Mutating a minibinder against a bacterial DUF1844 domain-containing protein

The surface this binder covers is a largely helical face of a bacterial DUF1844 domain-containing protein, with methionines and leucines in the middle, polar and charged side chains around the rim, and a loop along one side. The binder has 94 residues and meets that face with its fourth and fifth helices. All structures and outcomes here come from computation, and none has been measured in the lab.

Target sequence: MSEQMSKHDQVLLTLVMNLQGSVMVQLGKLADPATGKMARSLDGARYVIDVLEMLQTKCRAETHPEIVTMLDRVVMELQLNYTDEVKKGGDEPEPPVAEDAGDSAKSTPDEPAPEAQA

Starting binder: SSFRDRIKNLDDEDLERMRRFSELAENGDFDKAGEALDEIAATFERLIEEADDEARVTLEFLLSFVKAVKESNDESSYETAANFLPMFILLIRA

The two are predicted to dock like this:
């Protein structure tokens, strides 16, 4: 296992740090360092997490193993944070009741309420 | 030149502070984690004064991040930030 990082490994690490920060801002956990403003956007956080997952998948074979390990941890932690923020009903609370099976018509997993609280 | 050579002005004590921050944040000692972040911010400010252009970009990004986490000053921000410093340490070891 090589302990030396290539220039591309170093650039990838920097990119991952930037993307992780962008997710934290969009989850509403940090003010944007460039603007000083809070900007909660769960759709935006989801997109950046998808980018990190893409990097995780496409870069694995040619990336220093320690960076792969860190990226795996970062992605998992951000996914958990995203799910937690969605559960809180963030700024996009209009959950379609359709989470129940997405049209399979087996929608009574005990979730009958057409509450439409949003 | 190697990124390590540009950042090696970090001494072992500074690196230990960064590891301790992650440990404190994971253990829920957020008051102490915040104090460690203040010291880490001061370390980054000091290093930026001596950094070349490539190292400065990374250090300024890290400093901005640490400051934003400190301004938010909540448990989830500290826990999330605990991932940033290990990545920086890994970059130093490159």
């Amino acid at each position: 296992m090589s302990e030396q990082m290539s220039k591309h490994d170093q650039v990838l690490l920097t990119l991952v740090m930037n993307l992780q920060g962008s997710v934290m801002v969009q989850l509403g956990k940090l003010a944007d360092p460039a603007t000083g403003k809070m900007a909660r956007s769960l759709d935006g956080a989801r997109y950046v997490i998808d980018v990190l997952e893409m990097l995780q998948t496409k870069c694995r074979a040619e990336t220093h193993p320690e960076i792969v390990t860190m990226l795996d941890r970062v992605v998992m932690e951000l996914q958990l944070n995203y799910t937690d923020e969605v559960k809180k009903g963030g700024d996009e609370p209009e959950p379609p009741v359709a989470e129940d099976a997405g049209d399979s018509a087996k929608s009574t997993p005990d979730e009958p309420a057409p509450e439409a609280q949003a | 030149s190697s990124f390590r050579d540009r950042i090696k002005n970090l001494d072992d004590e500074d690196l230990e502070r960064m590891r301790r921050f992650s440990e404190l944040a994971e253990n829920g000692d957020f008051d102490k984690a915040g104090e460690a972040l203040d010291e880490i911010a001061a370390t980054f400010e000091r290093l930026i004064e001596e950094a070349d252009d490539e190292a400065r970009v990374t250090l300024e990004f890290l400093l901005s991040f640490v400051k934003a986490v400190k301004e938010s000053n909540d448990e989830s921000s500290y826990e999330t930030a605990a991932n940033f410093l290990p990545m920086f340490i890994l970059l130093i070891r490159a």

Each candidate is built on the current lead and compared with it, beginning with the starting binder.

The first candidate has valine in place of Ala94, the binder's final residue, which rests on the target's Met5 and Gln10. With this mutation, predicted affinity will probably decrease, so the lead stays. No reliable bound arrangement emerges, leaving no contacts to explain the loss.

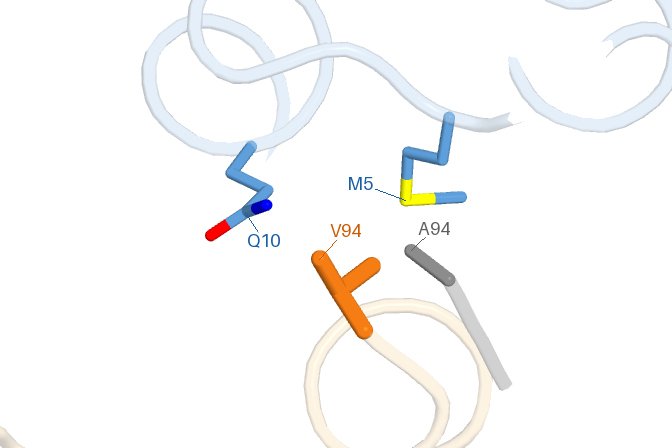
Valine in place of Ala94 near target Met5 and Gln10, with the old side chain gray, the new one orange and target residues blue. In every panel, a dashed line is a polar contact in that particular model; only those that persist from model to model count as bonds in the text.

Next come methionine in place of Ala68 and glutamate in place of Asn83. In helix 4, Ala68 grazes the target's Leu30 and Ala31; in helix 5, Asn83 hydrogen-bonds to the target's Glu77. This variant is predicted to bind worse and is dropped. Its placement on the target is uncertain too. Putting one acid beside another could be costly, but neither mutation is tested alone.

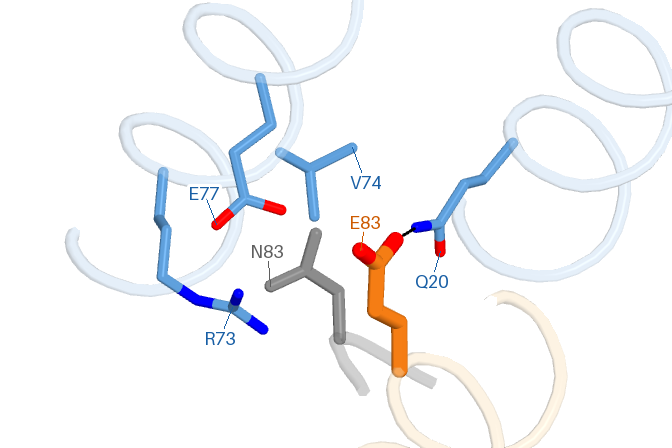
Glutamate in place of Asn83, with target Gln20, Arg73, Val74 and Glu77.

Now take tyrosine in place of Phe65, a helix 4 residue lying against the target's Leu30. For this binder, the mutation is predicted to help binding, and it gives the new lead. Tyr65 keeps Leu30 and also reaches the target's Gly21, although binder Phe84 loses target Gln20. Glycine leaves room on a helix surface, which the slightly longer side chain may fill.

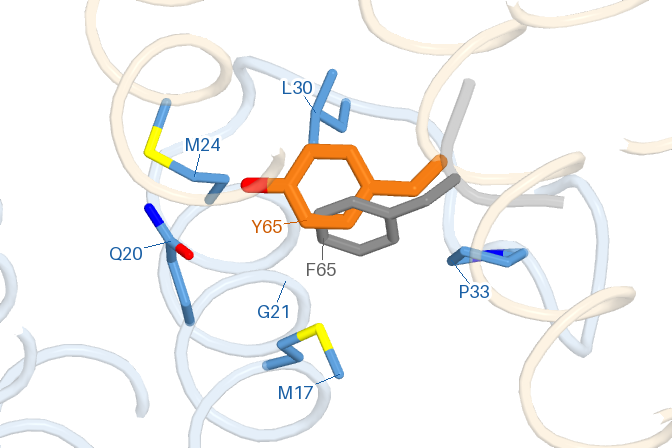
Tyrosine in place of Phe65, with target residues including Gly21, Leu30 and Pro33.

Its neighbor is next, with alanine in place of Ser64, which only brushes the target's Pro33. Predicted binding is steady, and the lead keeps serine. Alanine touches Pro33 just as lightly, suggesting that the hydroxyl contributes little.

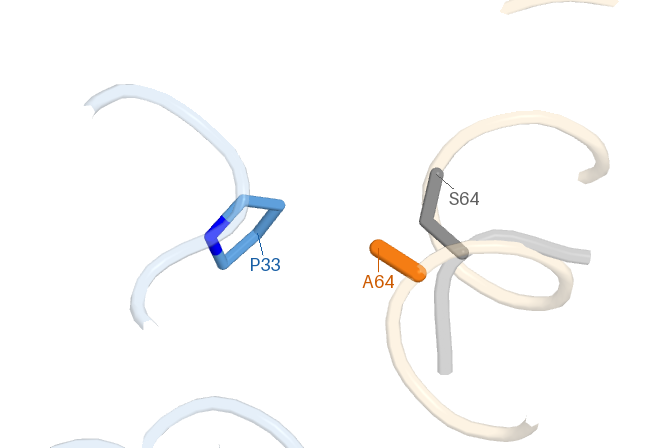
Alanine in place of Ser64, beside target Pro33.

The following candidate pairs arginine in place of Glu54 with valine in place of Ser77. Glu54, in helix 4, forms a salt bridge with the target's Lys7, while Ser77, in helix 5, skims the target's Lys29 and Leu30. Set against the current lead, its predicted binding is far superior, and both mutations carry forward. Arg54 finds no lasting partner, but Val77 packs against Lys29, whose long hydrocarbon stem plausibly suits it. Binder Phe84 regains target Gln20, and binder Arg6 no longer sits near the like-charged Lys7. The gain comes despite losing the Glu54 salt bridge and another between binder Arg93 and target Glu66, and it cannot be assigned to either mutation alone.

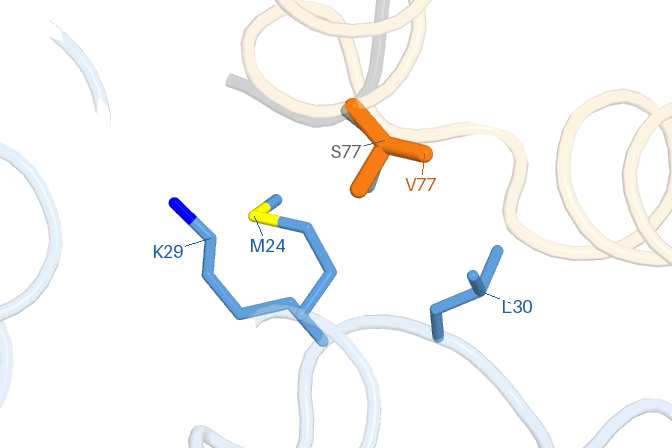
Valine in place of Ser77, with target Met24, Lys29 and Leu30.

Then comes valine in place of Asn83, which at this stage hydrogen-bonds to the target's Arg73 and Glu77. With this swap, predicted affinity will probably stay put, so asparagine remains. Valine leans on the target's Arg73 and Val74, and that nonpolar contact may offset the missing hydrogen bonds.

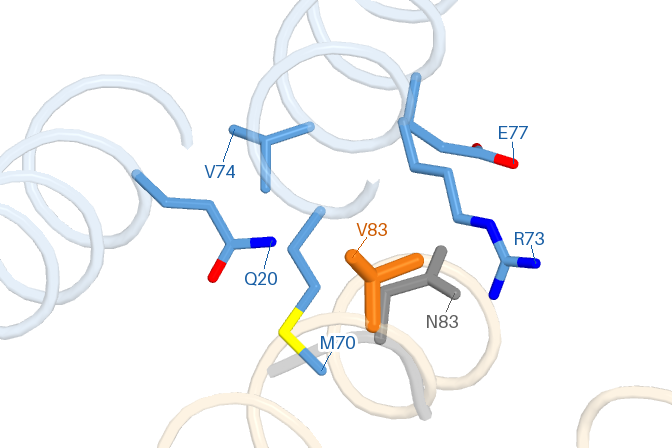
Valine in place of Asn83, with target residues including Arg73, Val74 and Glu77.

Another candidate puts tyrosine in place of Ser72, a helix 4 residue in faint contact with the target's Lys29. The variant is expected to bind worse and is set aside. The ring hardly engages Lys29 either, so its bulk adds no evident packing, though the contacts do not explain the decline.

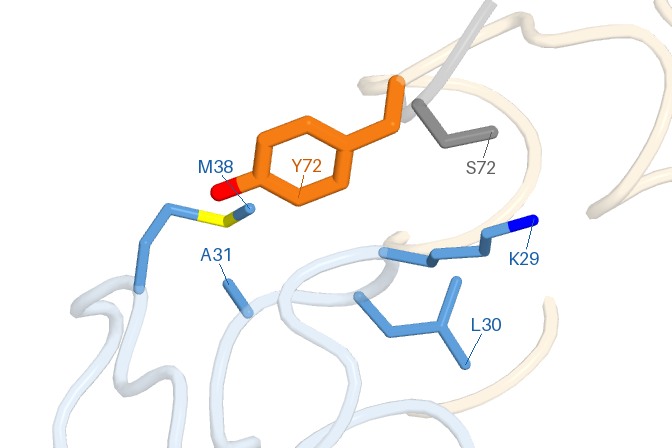
Tyrosine in place of Ser72, with target Lys29, Leu30, Ala31 and Met38.

Earlier in that helix is tyrosine in place of Phe61, whose ring sits on the target's Met17 and Asn18. For this binder, the change helps modelled binding and joins the lead. Tyr61 lies against the target's Pro33 instead, and binder Tyr65 gains that contact too. Aromatic rings often stack well on proline, so a closer fit to this loop is a plausible reason.

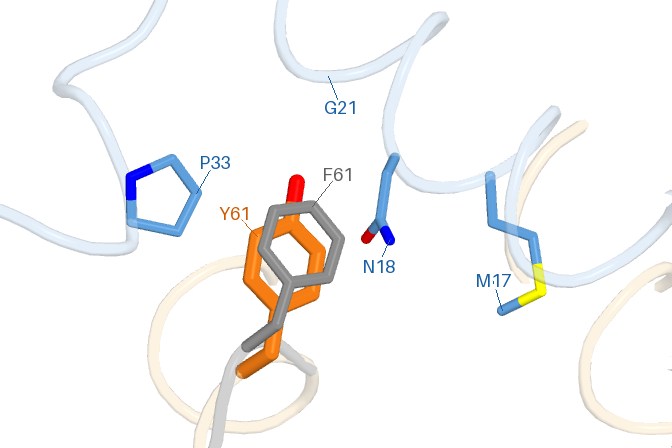
Tyrosine in place of Phe61, with target Met17, Asn18, Gly21 and Pro33.

The next pair is leucine in place of Thr80 and tyrosine in place of Ala94. Thr80, in helix 5, packs against the target's Gln20 and Met24 and makes a backbone hydrogen bond with Gln20; Ala94 touches the target's Met5. For the pair, predicted binding is lower, and neither is kept. Leu80 retains the hydrogen bond and Met24 while spreading to the target's Glu77, Leu78 and Asn81. Tyr94 covers the target's Gln4 and Met5 and hydrogen-bonds to the backbone of its Glu3. Broader contact brings no benefit here, and either mutation could be responsible.

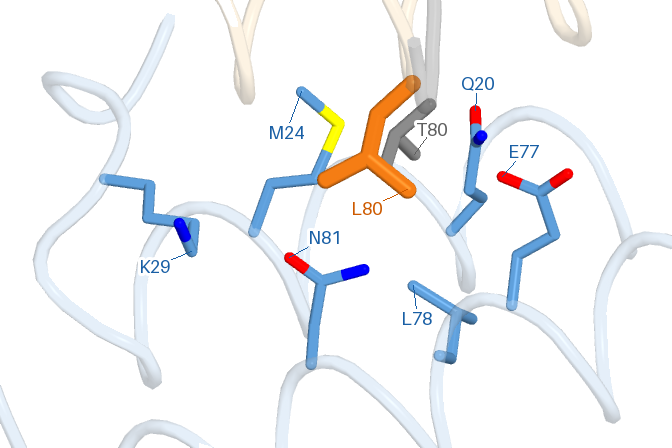
Leucine in place of Thr80, with target residues including Gln20, Met24, Glu77, Leu78 and Asn81.

A single mutation follows, isoleucine in place of Thr80, starting from the same contacts with target Gln20 and Met24. Compared with the current lead, its computed binding is inferior, so threonine stays. Isoleucine adds the target's Glu77 and Leu78, but binder Met87 loses target Val74 and binder Leu90 loses target Leu13. Together with the leucine result, this suggests that a larger hydrophobe here may disturb how helix 5 sits.

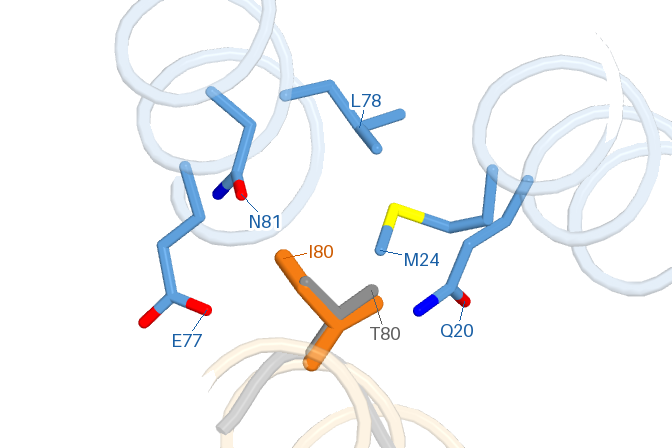
Isoleucine in place of Thr80, with target Gln20, Met24, Glu77, Leu78 and Asn81.

Next door is tyrosine in place of Glu79, an acid close to the target's similarly charged Glu77. With this mutation, predicted affinity will probably decrease, and the lead is unchanged. Tyrosine removes the apparent repulsion but makes only glancing contact with Glu77. The contacts offer no clear reason for the drop.

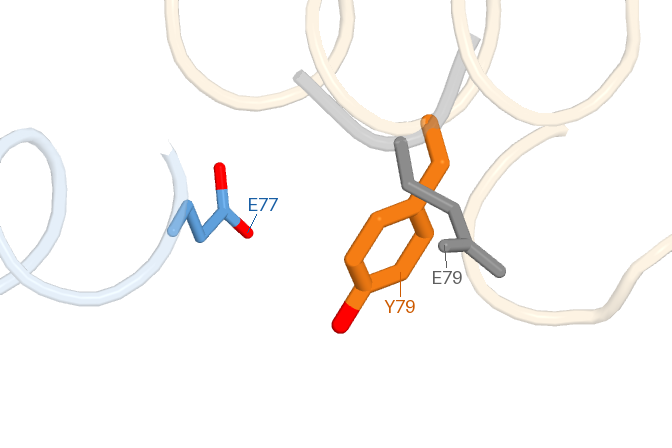
Tyrosine in place of Glu79, beside target Glu77.

Glutamine in place of Asn83 comes together with phenylalanine in place of Leu91, both in helix 5. Asn83 now only grazes the target's Gln20, Arg73 and Glu77, while Leu91 packs against the target's Gln10 and Leu13. This variant is modelled to bind worse and is discarded. Gln83 rests on Arg73, and Phe91 trades Gln10 for the target's Glu66. Binder Met87 loses target Met17 and binder Leu90 loses target Leu13, so added bulk may be shifting the helix, though the two effects cannot be separated.

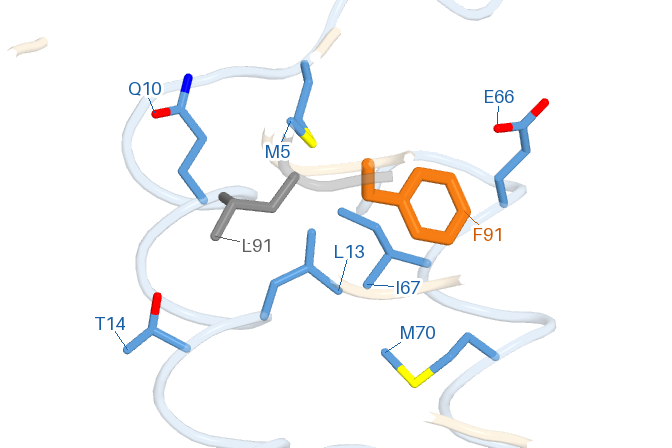
Phenylalanine in place of Leu91, with target residues including Gln10, Leu13 and Glu66.

Now consider serine in place of Met87, which reaches from helix 5 across the target's Leu13, Val16, Met17, Met70 and Val74. For this binder, the mutation is predicted to help binding, and it becomes part of the lead. Serine keeps only Met70, and binder Leu90 loses target Met5 and Leu13. However, binder Thr58, Tyr61 and Leu62 all gain contact with target Met17. The long methionine may have been propping the surfaces apart, with its removal letting helix 4 settle in.

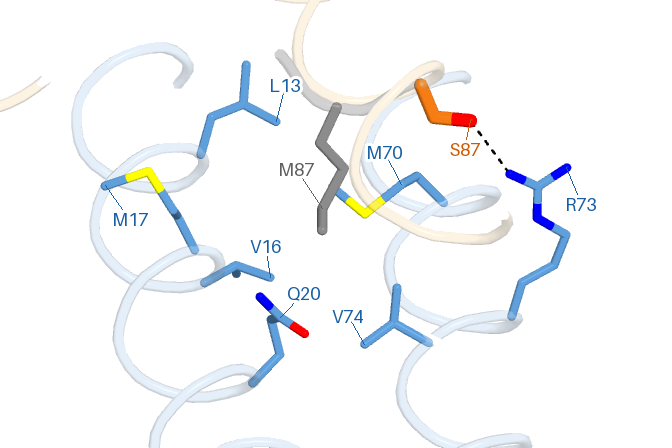
Serine in place of Met87, with target residues including Leu13, Val16, Met17, Met70 and Val74.

Another pair is glutamate in place of Arg20, in helix 2, and serine in place of Pro86, in helix 5. Neither old residue has a persistent target contact in the current lead. Predicted binding is lower, so both are left behind. Glu20 also makes no stable contact, while Ser86 touches the target's Met70. Binder Thr58 and Tyr61 lose target Met17, which Ser87 picks up. Removing proline could reshape helix 5, but the charge reversal may matter as well.

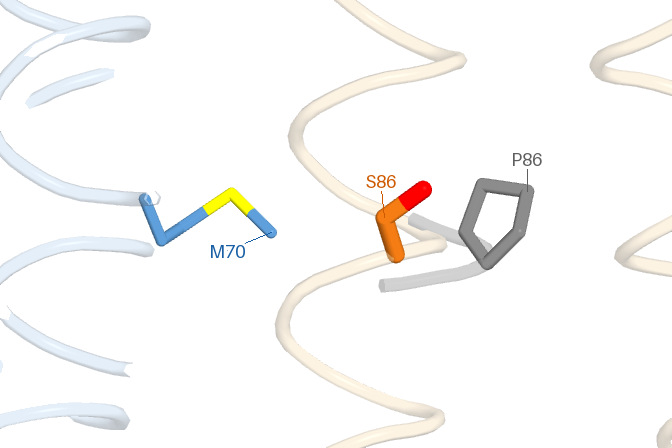
Serine in place of Pro86, beside target Met70.

Then there is serine in place of Phe84, the helix 5 ring that packs against the target's Met17, Gln20 and Val74. Set against the current lead, its predicted binding is far inferior, and phenylalanine stays. Serine hydrogen-bonds to Gln20, but the ring's packing is gone, and binder Thr58 and Tyr65 lose target Met17 and Gln20, respectively. A small polar group probably cannot replace an anchor in this greasy patch.

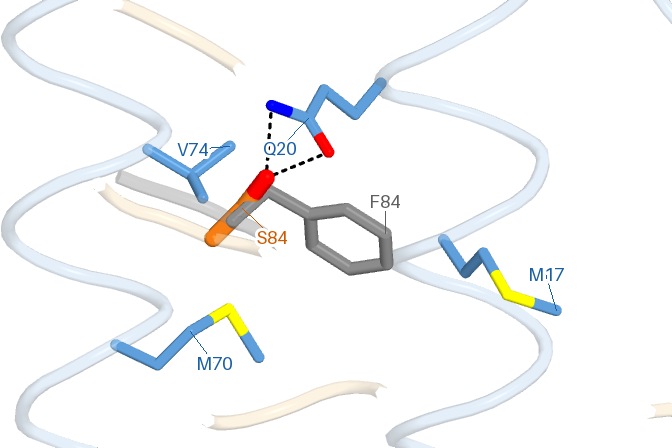
Serine in place of Phe84, with target Met17, Gln20, Met70 and Val74.

Near the start of helix 5 is leucine in place of Ser76, which hydrogen-bonds to the target's Lys29 and Asn81. With this mutation, predicted affinity will probably stay put, and the lead retains serine. Leucine packs against the target's Asn81 and Asp84, apparently an even exchange for the hydrogen bonds.

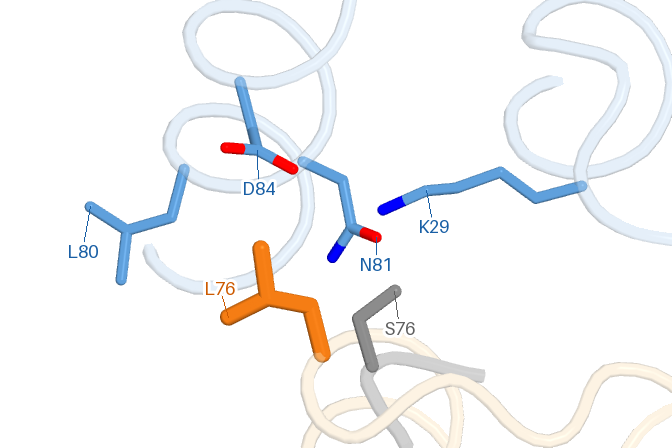
Leucine in place of Ser76, with target Lys29, Leu80, Asn81 and Asp84.

The best design overall carries Arg54, Tyr61, Tyr65, Val77 and Ser87. It is predicted to bind far better than the starting binder, with a confidently modelled interface.

Final binder: SSFRDRIKNLDDEDLERMRRFSELAENGDFDKAGEALDEIAATFERLIEEADDRARVTLEYLLSYVKAVKESNDESVYETAANFLPSFILLIRA

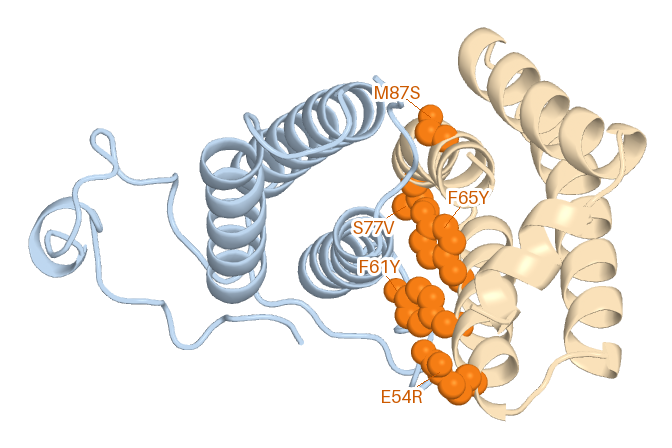
The final complex, with the target pale blue, the binder pale orange and side chains that differ from the start as orange spheres.

For this target, the predictions favor nonpolar packing in the center of the face. Binder Phe84 is the clearest anchor, covering target Met17, Gln20 and Val74, while binder Thr58, Leu62, Phe88, Leu91 and Ile92 fill in around target Met17 and Leu13. Along the target's loop, they favor tyrosines at binder positions 61 and 65, against Pro33 and Leu30. Binder Val77 sits on target Met24 and Lys29, though its support comes only in combination with Arg54.

They also favor restraint on the binder: small serine at 87, threonine over a larger hydrophobe at 80, and alanine over valine at 94. Positions 64, 76 and 83 each tolerate the nonpolar replacement tried alone, without a predicted gain. Avoid shrinking Phe84 to serine or putting tyrosine at 72 or 79, and treat extra contacts with caution, since the modelled benefit seems to depend on how well both helices sit together on the target.